Antibody Recognition of a Ferric Uptake Regulator Family Protein

The target was a ferric uptake regulator family protein from Peptostreptococcaceae, with this sequence: MKNCDNIQELSDFLMKHNIKPSFQRIKILQRLGSKKDHPTVNQIYTDLVEQIPSLSKTTVYNTLNLFIKEGVARSINADTSESRYDLITSSHGHFLCNKCGNIYDFDITDNINFDFLSKQGNEITSLDITIRGICKNCTDKK

Its site, formed by helices and adjoining loops, faced an antibody Fv with this starting sequence: VH: QVQLVQSGAEVKKPGASVKVSCKASGYTFTGFDMHWVRQAPGQGLEWMGYIDPKSGTTKYNEKFKGKATMTSDTSASTAYMELSSLRSDDTAVYYCARDDDGSASFLVYWGQGTTVTVSS VL: DIVMTQSPSTLSASVGDRVTITCKASQSIDYYLAWYQQKPGKAPKLLISDFGRRESGVPSRFSGSGSGTEFTLTISSLQPDDFATYFCQQSTYSPITFGQGTKLEIK

The two are predicted to dock like this:
């Protein structure tokens, strides 16, 4: 997905992942792609409800589950009461602070490799790396 | 497998009320919104609104605010639509309907319809 | 409200004919239009969803096209089962609205 504003590209992207495009599915896809803020269901709903007259929280939840099932999105499991969601795009990792619950993105560089898996005859199709710890802001507070 | 079975036809006098039921089966009732659509004799379809059975939240077409009240009973997997202060122009077939997978605005699963006739 | 205007209101045709039904929206709804078929005494049946996509189990003789404000439903070779009333629907704007319908009758 190269352009979040191009309806036809979004439609083609969903079709490639076995998802029939619809107005609501395209709008939720755009919302996930337009910000790197790891939203909850409630945050997606609040951002879109004025634009989409028939939108409900149930619709948002169902769309996100469909996106997860078909490999478009993932759930980021923090120690909070609400799941957060992210598009599956270029390889990047998440740093989850155990103290404040903040989620920080980081790039997976060419300096990190898993060649031993390929040498064992496996095919690597994606990387999903989550690191848990204490962020700098929480460490500075002692 | 998904089925929506509505209550039977009703004949009412002006000023009365009627409550139409829609019993759902073949899916998790609270996982999908339930829409109501009416069709007056010889006329097109009119969207009345929906209820989200999980939260009880409703959204009405402004045309039907004050006329229609949508509720549900999750233990019975049943949605209800009540019409108040009936008038002769409320004579119509009333459908309940659900979308394909809860994420689209198009209605795939329909009840058989309930005819409400308002006559003096 | 978005007004959906269908034409013609009634269409007479014979088995094997190619027919086209038009739906015009009062303002742009991009690609977000559906088509339904309804037979007397029955609930509507979804045929075509957004982007002119045919629903599963719908015969290939049904096709939808168009964008913006003007959309068409085409039946390439009418069968006896196709004589019904057809409705278009938009859901881009509140409230959800339908066209007034096109009755397809046997000639």
């Amino acid at each position: 997905m190269k352009n979040c504003d191009n309806i036809q590209e979004l439609s083609d992207f969903l079709m490639k992942h076995n998802i029939k495009p619809s107005f609501q599915r395209i709008k939720i896809l755009q919302r996930l792609g337009s910000k790197k803020d790891h939203p909850t269901v409630n945050q997606i709903y609040t951002d879109l409800v004025e634009q989409i007259p028939s939108l409900s929280k149930t619709t948002v939840y169902n769309t996100l589950n469909l996106f997860i099932k078909e490999g478009v999105a993932r759930s980021i499991n923090a120690d909070t009461s609400e799941s957060r969601y992210d598009l599956i795009t270029s390889s990047h990792g998440h740093f989850l602070c155990n103290k404040c619950g903040n989620i920080y993105d980081f790039d997976i560089t060419d300096n990190i490799n898993f060649d031993f898996l390929s040498k064992q005859g496996n095919e690597i199709t994606s990387l999903d790396i989550t690191i848990r710890g204490i962020c700098k802001n929480c460490t500075d507070k002692k | 497998q998904v089925q929506l079975v509505q209550s039977g036809a009703e004949v009412k006098k002006p000023g009365a009320s009627v409550k139409v039921s829609c019993k759902a089966s073949g899916y998790t009732f609270t996982g999908f919104d339930m829409h109501w659509v009416r069709q007056a004799p010889g006329q097109g379809l009119e969207w009345m609104g929906y209820i989200d059975p999980k939260s009880g939240t409703t959204k009405y077409n402004e045309k039907f605010k004050g006329k229609a009240t949508m509720t549900s009973d999750t233990s019975a997997s049943t949605a209800y639509m009540e019409l108040s202060s009936l008038r002769s122009d409320d004579t119509a077939v009333y459908y309940c309907a659900r979308d394909d997978d809860g994420s689209a605005s198009f209605l795939v699963y329909w009840g058989q319809g309930t005819t409400v006739t308002v006559s003096s | 409200d978005i007004v959906m205007t269908q034409s013609p209101s009634t269409l007479s045709a014979s088995v094997g004919d190619r027919v086209t039904i038009t739906c015009k929206a009062s303002q742009s709804i991009d690609y977000y239009l559906a088509w339904y078929q309804q037979k007397p005494g029955k609930a509507p049946k979804l045929l075509i969803s957004d982007f002119g996509r045919r629903e599963s189990g719908v015969p290939s003789r049904f096709s939808g096209s168009g964008s913006g404000t003007e959309f068409t439903l085409t039946i390439s070779s009418l069968q006896p089962d196709d004589f019904a009333t057809y409705f278009c629907q938009q859901s881009t704007y509140s409230p959800i609205t339908f066209g007034q319908g096109t009755k397809l009758e046997i000639k």

Numbering is sequential along the antibody's heavy chain (HC) and light chain (LC); residues without a chain label belong to the target. All interfaces were modelled and all binding effects predicted, not measured.

Initially, the HC hydrogen-bonded to a polar stretch comprising Ser56, Thr58, Thr59 and Asn62, and HC Asp101 paired with Arg25. LC aromatic rings covered a hydrophobic patch of Ile7, Pro21, Phe23 and Ile26. Each round mutated the best design so far, called the reference, and was compared with it.

Round 1 tested HC p.Tyr50Lys, HC p.Ser103Tyr and LC p.Ser94Ile on the target: a large predicted impairment. HC Tyr50 had lain against Ser54 and Ser56 and bonded to the Leu55 backbone, HC Ser103 had bonded to Arg25, and LC Ser94 had met Pro53. The variant could not be placed reliably, so lost ring packing and crowding near Arg25 were only possible causes. The starting design remained the reference.

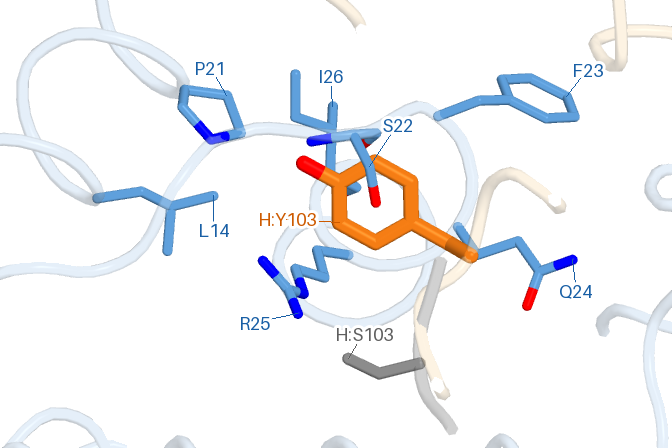
HC p.Ser103Tyr is overlaid on the earlier pose near Gln24 and Arg25, with the old side chain gray, the new one orange and target residues blue. These views use one predicted model apiece and draw its polar contacts as dashes; the text goes by what most predictions agree on, which may be fewer bonds.

Round 2 comprised HC p.Asp99Tyr, LC p.Glu55Ala and LC p.Ser91Ile. The predicted outcome was a loss of affinity. HC Tyr99 reached Ser54 and LC Ile91 settled against Phe23, but LC Glu55's salt bridge to Lys20 disappeared, as did hydrogen bonds from HC Lys59 to Pro53 and HC Ser105 to Gln24. The added packing apparently did not repay these polar losses, and the mutations were dropped.

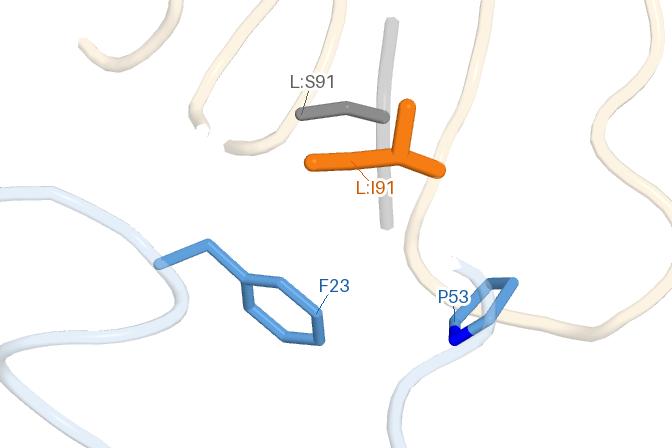
LC p.Ser91Ile is shown with Phe23 and Pro53.

In round 3, the LC p.Tyr32Asn and LC p.Thr92Trp variant showed much poorer predicted binding. LC Tyr32 had covered Ser22, Phe23 and Ile26, while LC Thr92 adjoined Phe23. No dependable pose emerged, but asparagine may have left this patch uncovered, and tryptophan may have been too bulky. The reference stood.

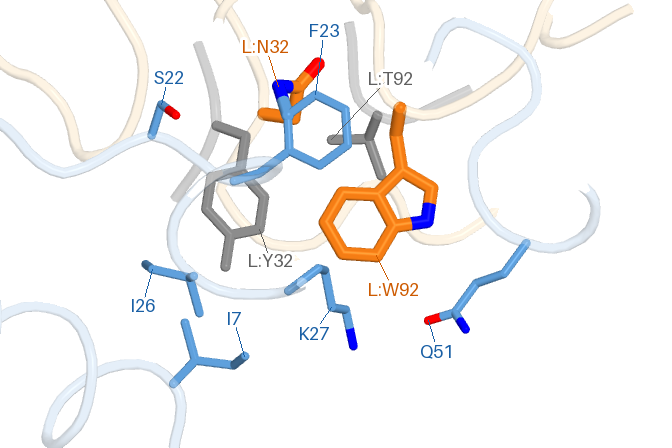
LC p.Thr92Trp and LC p.Tyr32Asn appear with Ile7, Ser22, Phe23 and Ile26.

In round 4, the interaction with the variant carrying HC p.Asp101Glu, HC p.Gly102Tyr and LC p.Tyr32Glu was predicted to suffer. HC Asp101 had paired with Arg25, and the HC Gly102 backbone had bonded to Thr59. The new geometry was uncertain. Replacing glycine may have strained the loop, and a charge at LC position 32 seemed ill suited to Phe23 and Ile26. None was kept.

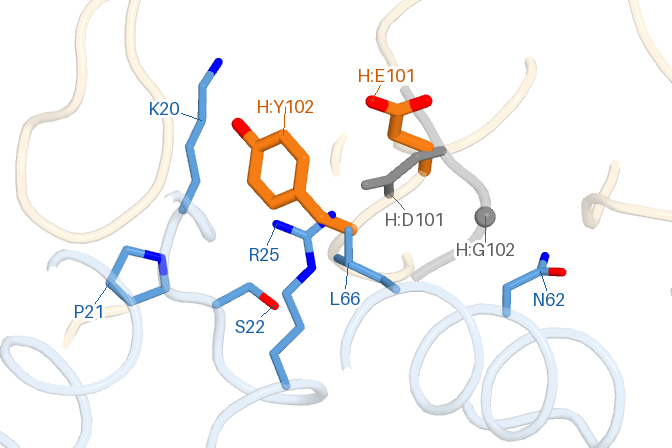
HC p.Gly102Tyr and HC p.Asp101Glu are overlaid on the earlier pose near Arg25, Asn62 and Leu66.

Round 5 altered the binder by LC p.Tyr32Phe and LC p.Arg53Tyr. Its modelled grip tightened. LC Phe32 preserved the old ring's contacts and added Ile7, suggesting that this nonpolar patch needed no hydroxyl. LC Arg53 had bonded to Ser11 and touched Met15 and Pro21, whereas the tyrosine lay against Lys20. Their contributions could not be separated, and both entered the reference.

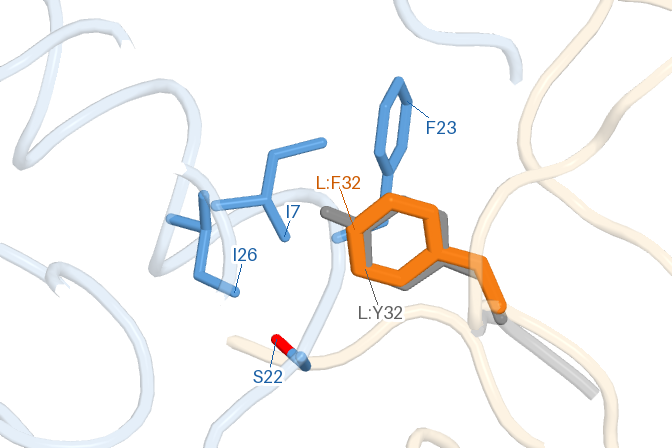
LC p.Tyr32Phe is shown among Ile7, Ser22, Phe23 and Ile26.

Round 6 concerned HC p.Asp33Tyr, HC p.Gly102Ala and HC p.Ser103Asp. Together they hurt predicted binding severely. In the reference, HC Asp33 bonded to Ser56 and Thr59, the HC Gly102 backbone to Asn62, and HC Ser103 to Arg25. Larger side chains may have disrupted this network, although the variant's placement was too uncertain to tell. All were discarded.

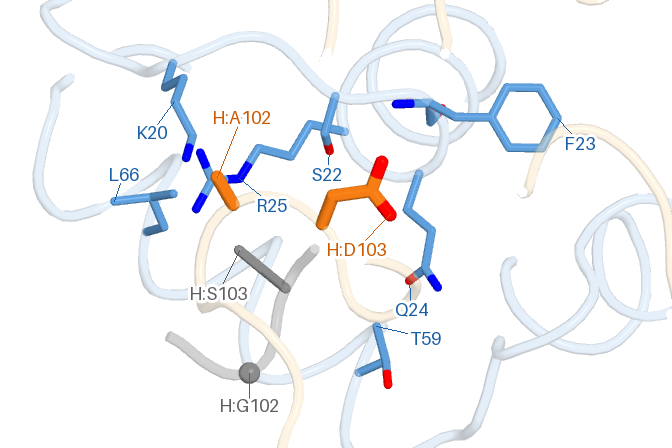
HC p.Ser103Asp and HC p.Gly102Ala are overlaid on the earlier pose near Gln24, Arg25 and Thr59.

Round 7 tested HC p.Gly31Thr, HC p.Lys59Val and LC p.Ser49Trp: a large computed impairment. HC Thr31 retained the backbone bond to Asn62, but valine could not reproduce HC Lys59's bonds to the Ile52 and Pro53 backbones. LC Trp49, in the framework, met Lys20 and Pro21, while LC Tyr53 lost Lys20 and LC Asp30 lost Ile7. Lost bonds or crowding could have been responsible. The reference was unchanged.

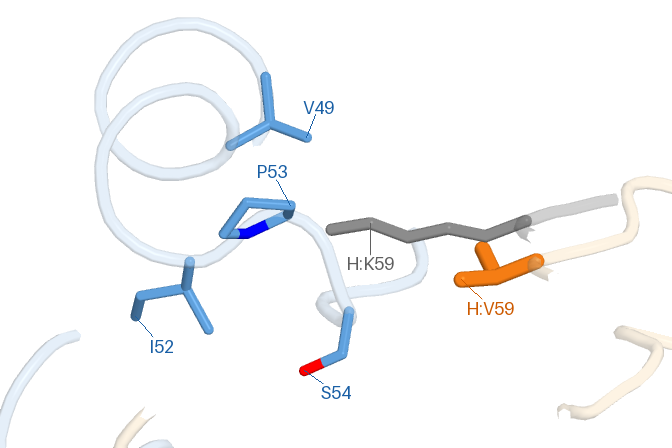
HC p.Lys59Val appears with Ile52, Pro53 and Ser54.

Round 8 comprised HC p.Thr30Val, LC p.Phe51Leu and LC p.Ile96Val. The predicted outcome was lower affinity. LC Phe51 had spanned Ile7, Ser11, Pro21 and Ile26, but leucine reached only Pro21. HC Val30 still grazed Thr58 and LC Val96 still met Pro53, making loss of the broad ring the likeliest cause. None was retained.

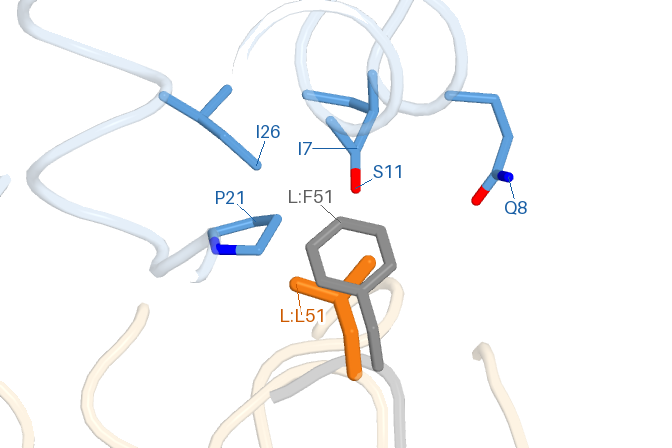
LC p.Phe51Leu is shown with Ile7, Ser11, Pro21 and Ile26.

In round 9, the LC p.Asp50Thr and LC p.Tyr93Gly variant showed poorer modelled binding. LC Asp50 had rested on Ser22 and bonded to the Phe23 backbone; threonine bonded to the Pro21 backbone instead. Glycine removed a marginal Pro53 contact and perhaps made its loop too flexible. The reference stayed.

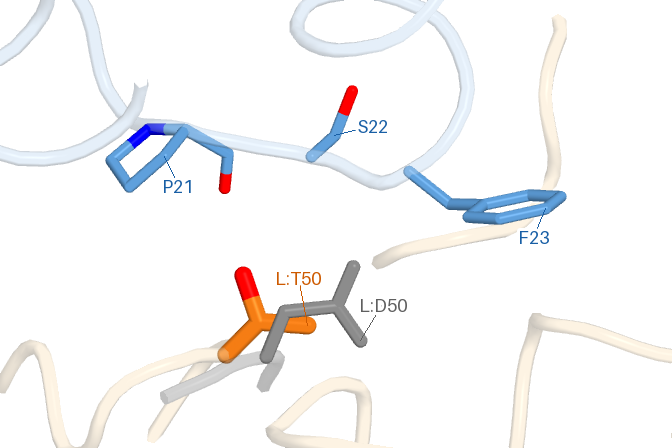
LC p.Asp50Thr appears beside Pro21, Ser22 and Phe23.

In round 10, the predicted interaction with the HC p.Lys54Glu and LC p.Glu55Ala variant was essentially unaffected. HC position 54 only skirted Thr58 with either charge. LC Ala55 again forfeited the Lys20 salt bridge, suggesting that it was dispensable here and might not alone explain round 2. Neither mutation was adopted.

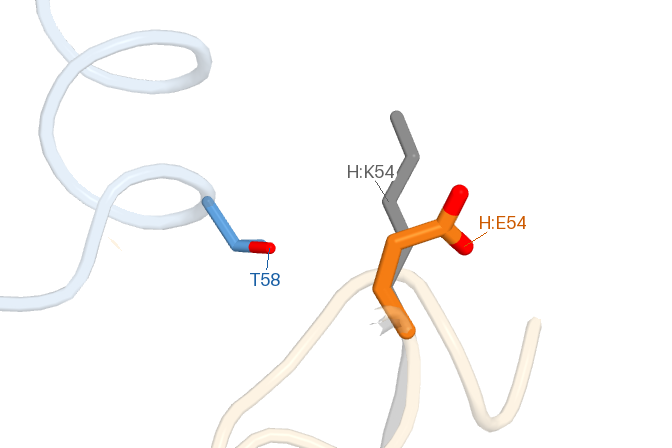
HC p.Lys54Glu is shown near Thr58.

Round 11 altered the binder by HC p.Asp33Ser, LC p.Tyr31Val and LC p.Ser94Tyr. Its predicted grip loosened greatly. The shorter HC Ser33 lost the bonds to Ser56 and Thr59, and LC positions 30, 31 and 32 all parted from Ile7, although LC Tyr94 still met Pro53. Both the polar and hydrophobic losses probably mattered, and the variant was set aside.

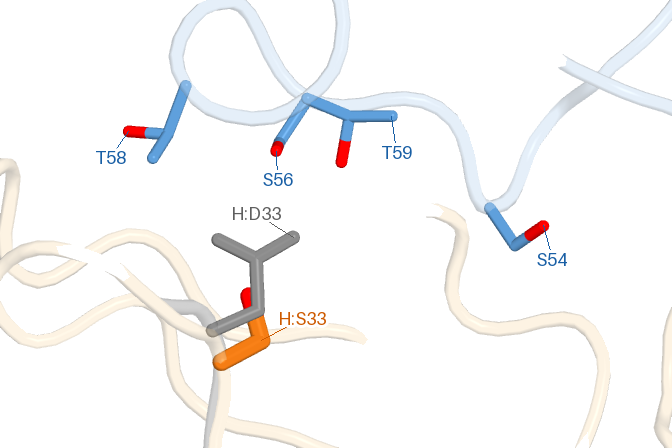
HC p.Asp33Ser appears with Ser56, Thr58 and Thr59.

Round 12 concerned HC p.Ala104Asp and LC p.Ser91Leu. Together they helped predicted binding. HC Ala104 had merely brushed Ser22, whereas aspartate formed a salt bridge with Arg25. The HC Ser103 backbone gained bonds to Gln24 and Thr63, though HC Asp33 lost Thr59. LC Leu91, like the serine, scarcely reached Phe23 and Pro53, so charge pairing was the likelier, though unisolated, cause. Both joined the reference.

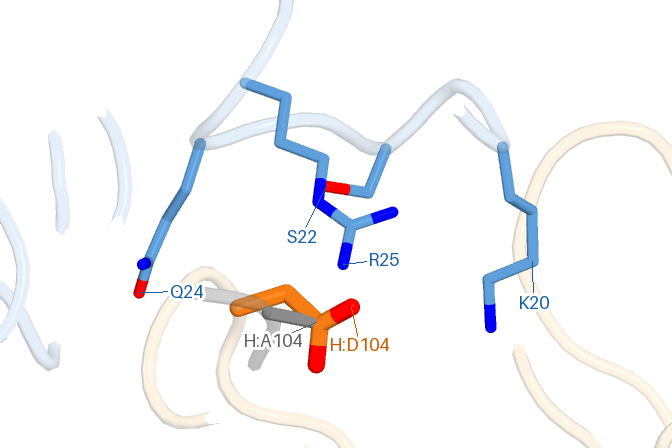
HC p.Ala104Asp is shown with Ser22, Gln24 and Arg25.

Round 13 tested HC p.Gly31Leu and HC p.Asp33Asn: a large predicted impairment. HC Leu31 kept the backbone bond to Asn62, but HC Asn33 bonded to the Ser54 backbone instead of Ser56. HC Gly102 and HC Ser103 also lost their backbone bonds to the target. The carboxylate may have helped align this network, or the leucine may have disturbed it. Both were rejected.

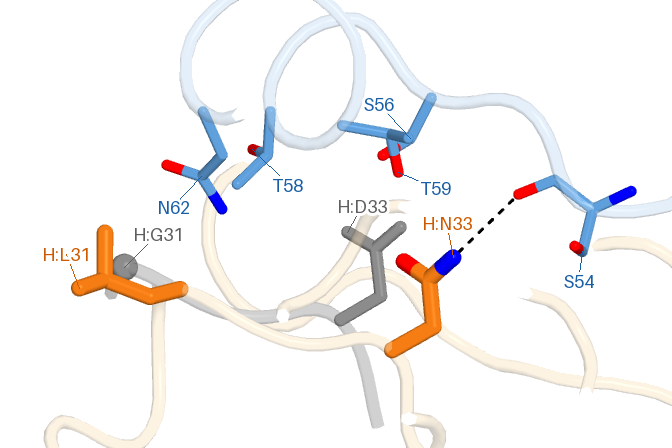
HC p.Asp33Asn and HC p.Gly31Leu appear with Ser54, Ser56 and Asn62.

Round 14 comprised HC p.Phe32Tyr, HC p.Phe106Lys and LC p.Tyr93Ser. The predicted outcome was a gain of affinity. Before and after, these positions made only glancing contact with Thr58, Ser22 and Pro53, respectively. HC Asp104 gained packing against Arg25, while HC Ser103 lost its backbone bond to Thr63. The contacts did not clearly explain the gain. All three were carried forward.

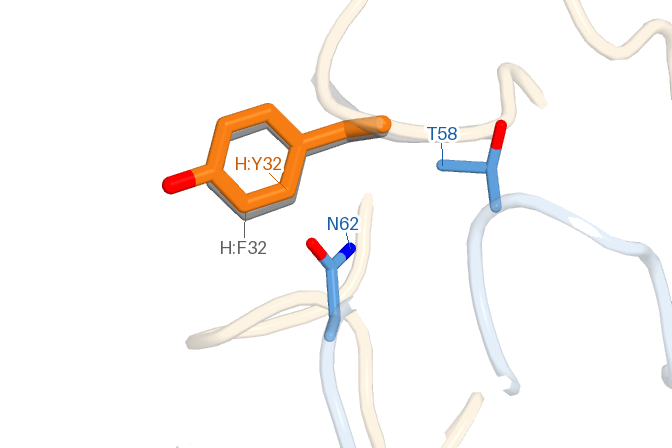
HC p.Phe32Tyr is shown with Thr58 and Asn62.

The best design combined the mutations of rounds 5, 12 and 14 and was predicted to bind far better than the starting antibody, with a confidently modelled interface. Its sequence was: VH: QVQLVQSGAEVKKPGASVKVSCKASGYTFTGYDMHWVRQAPGQGLEWMGYIDPKSGTTKYNEKFKGKATMTSDTSASTAYMELSSLRSDDTAVYYCARDDDGSDSKLVYWGQGTTVTVSS VL: DIVMTQSPSTLSASVGDRVTITCKASQSIDYFLAWYQQKPGKAPKLLISDFGYRESGVPSRFSGSGSGTEFTLTISSLQPDDFATYFCQQLTSSPITFGQGTKLEIK

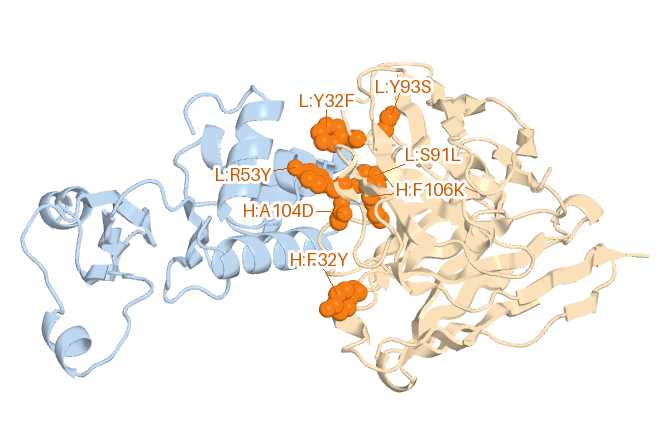
The final complex is shown with the target pale blue, the binder pale orange and the mutated side chains as orange spheres.

Overall, the predictions favored aromatic cover over Ile7, Pro21, Phe23 and Ile26, supplied by LC Phe32 and LC Phe51, with LC Tyr53 alongside. They favored acidic HC Asp101 and HC Asp104 around Arg25; in the final model the former held the salt bridge, while the latter lay against the arginine and bonded to Ser22. Preferred designs kept HC Gly31, HC Gly102 and HC Ser103 small, retained HC Asp33 for Ser56, and engaged the target backbone through HC Tyr50, HC Lys59 and LC Asp50. Although mutations were always tested in combination, the predictions argued against removing the rings over the hydrophobic patch, enlarging those small HC residues or replacing those hydrogen-bonding side chains.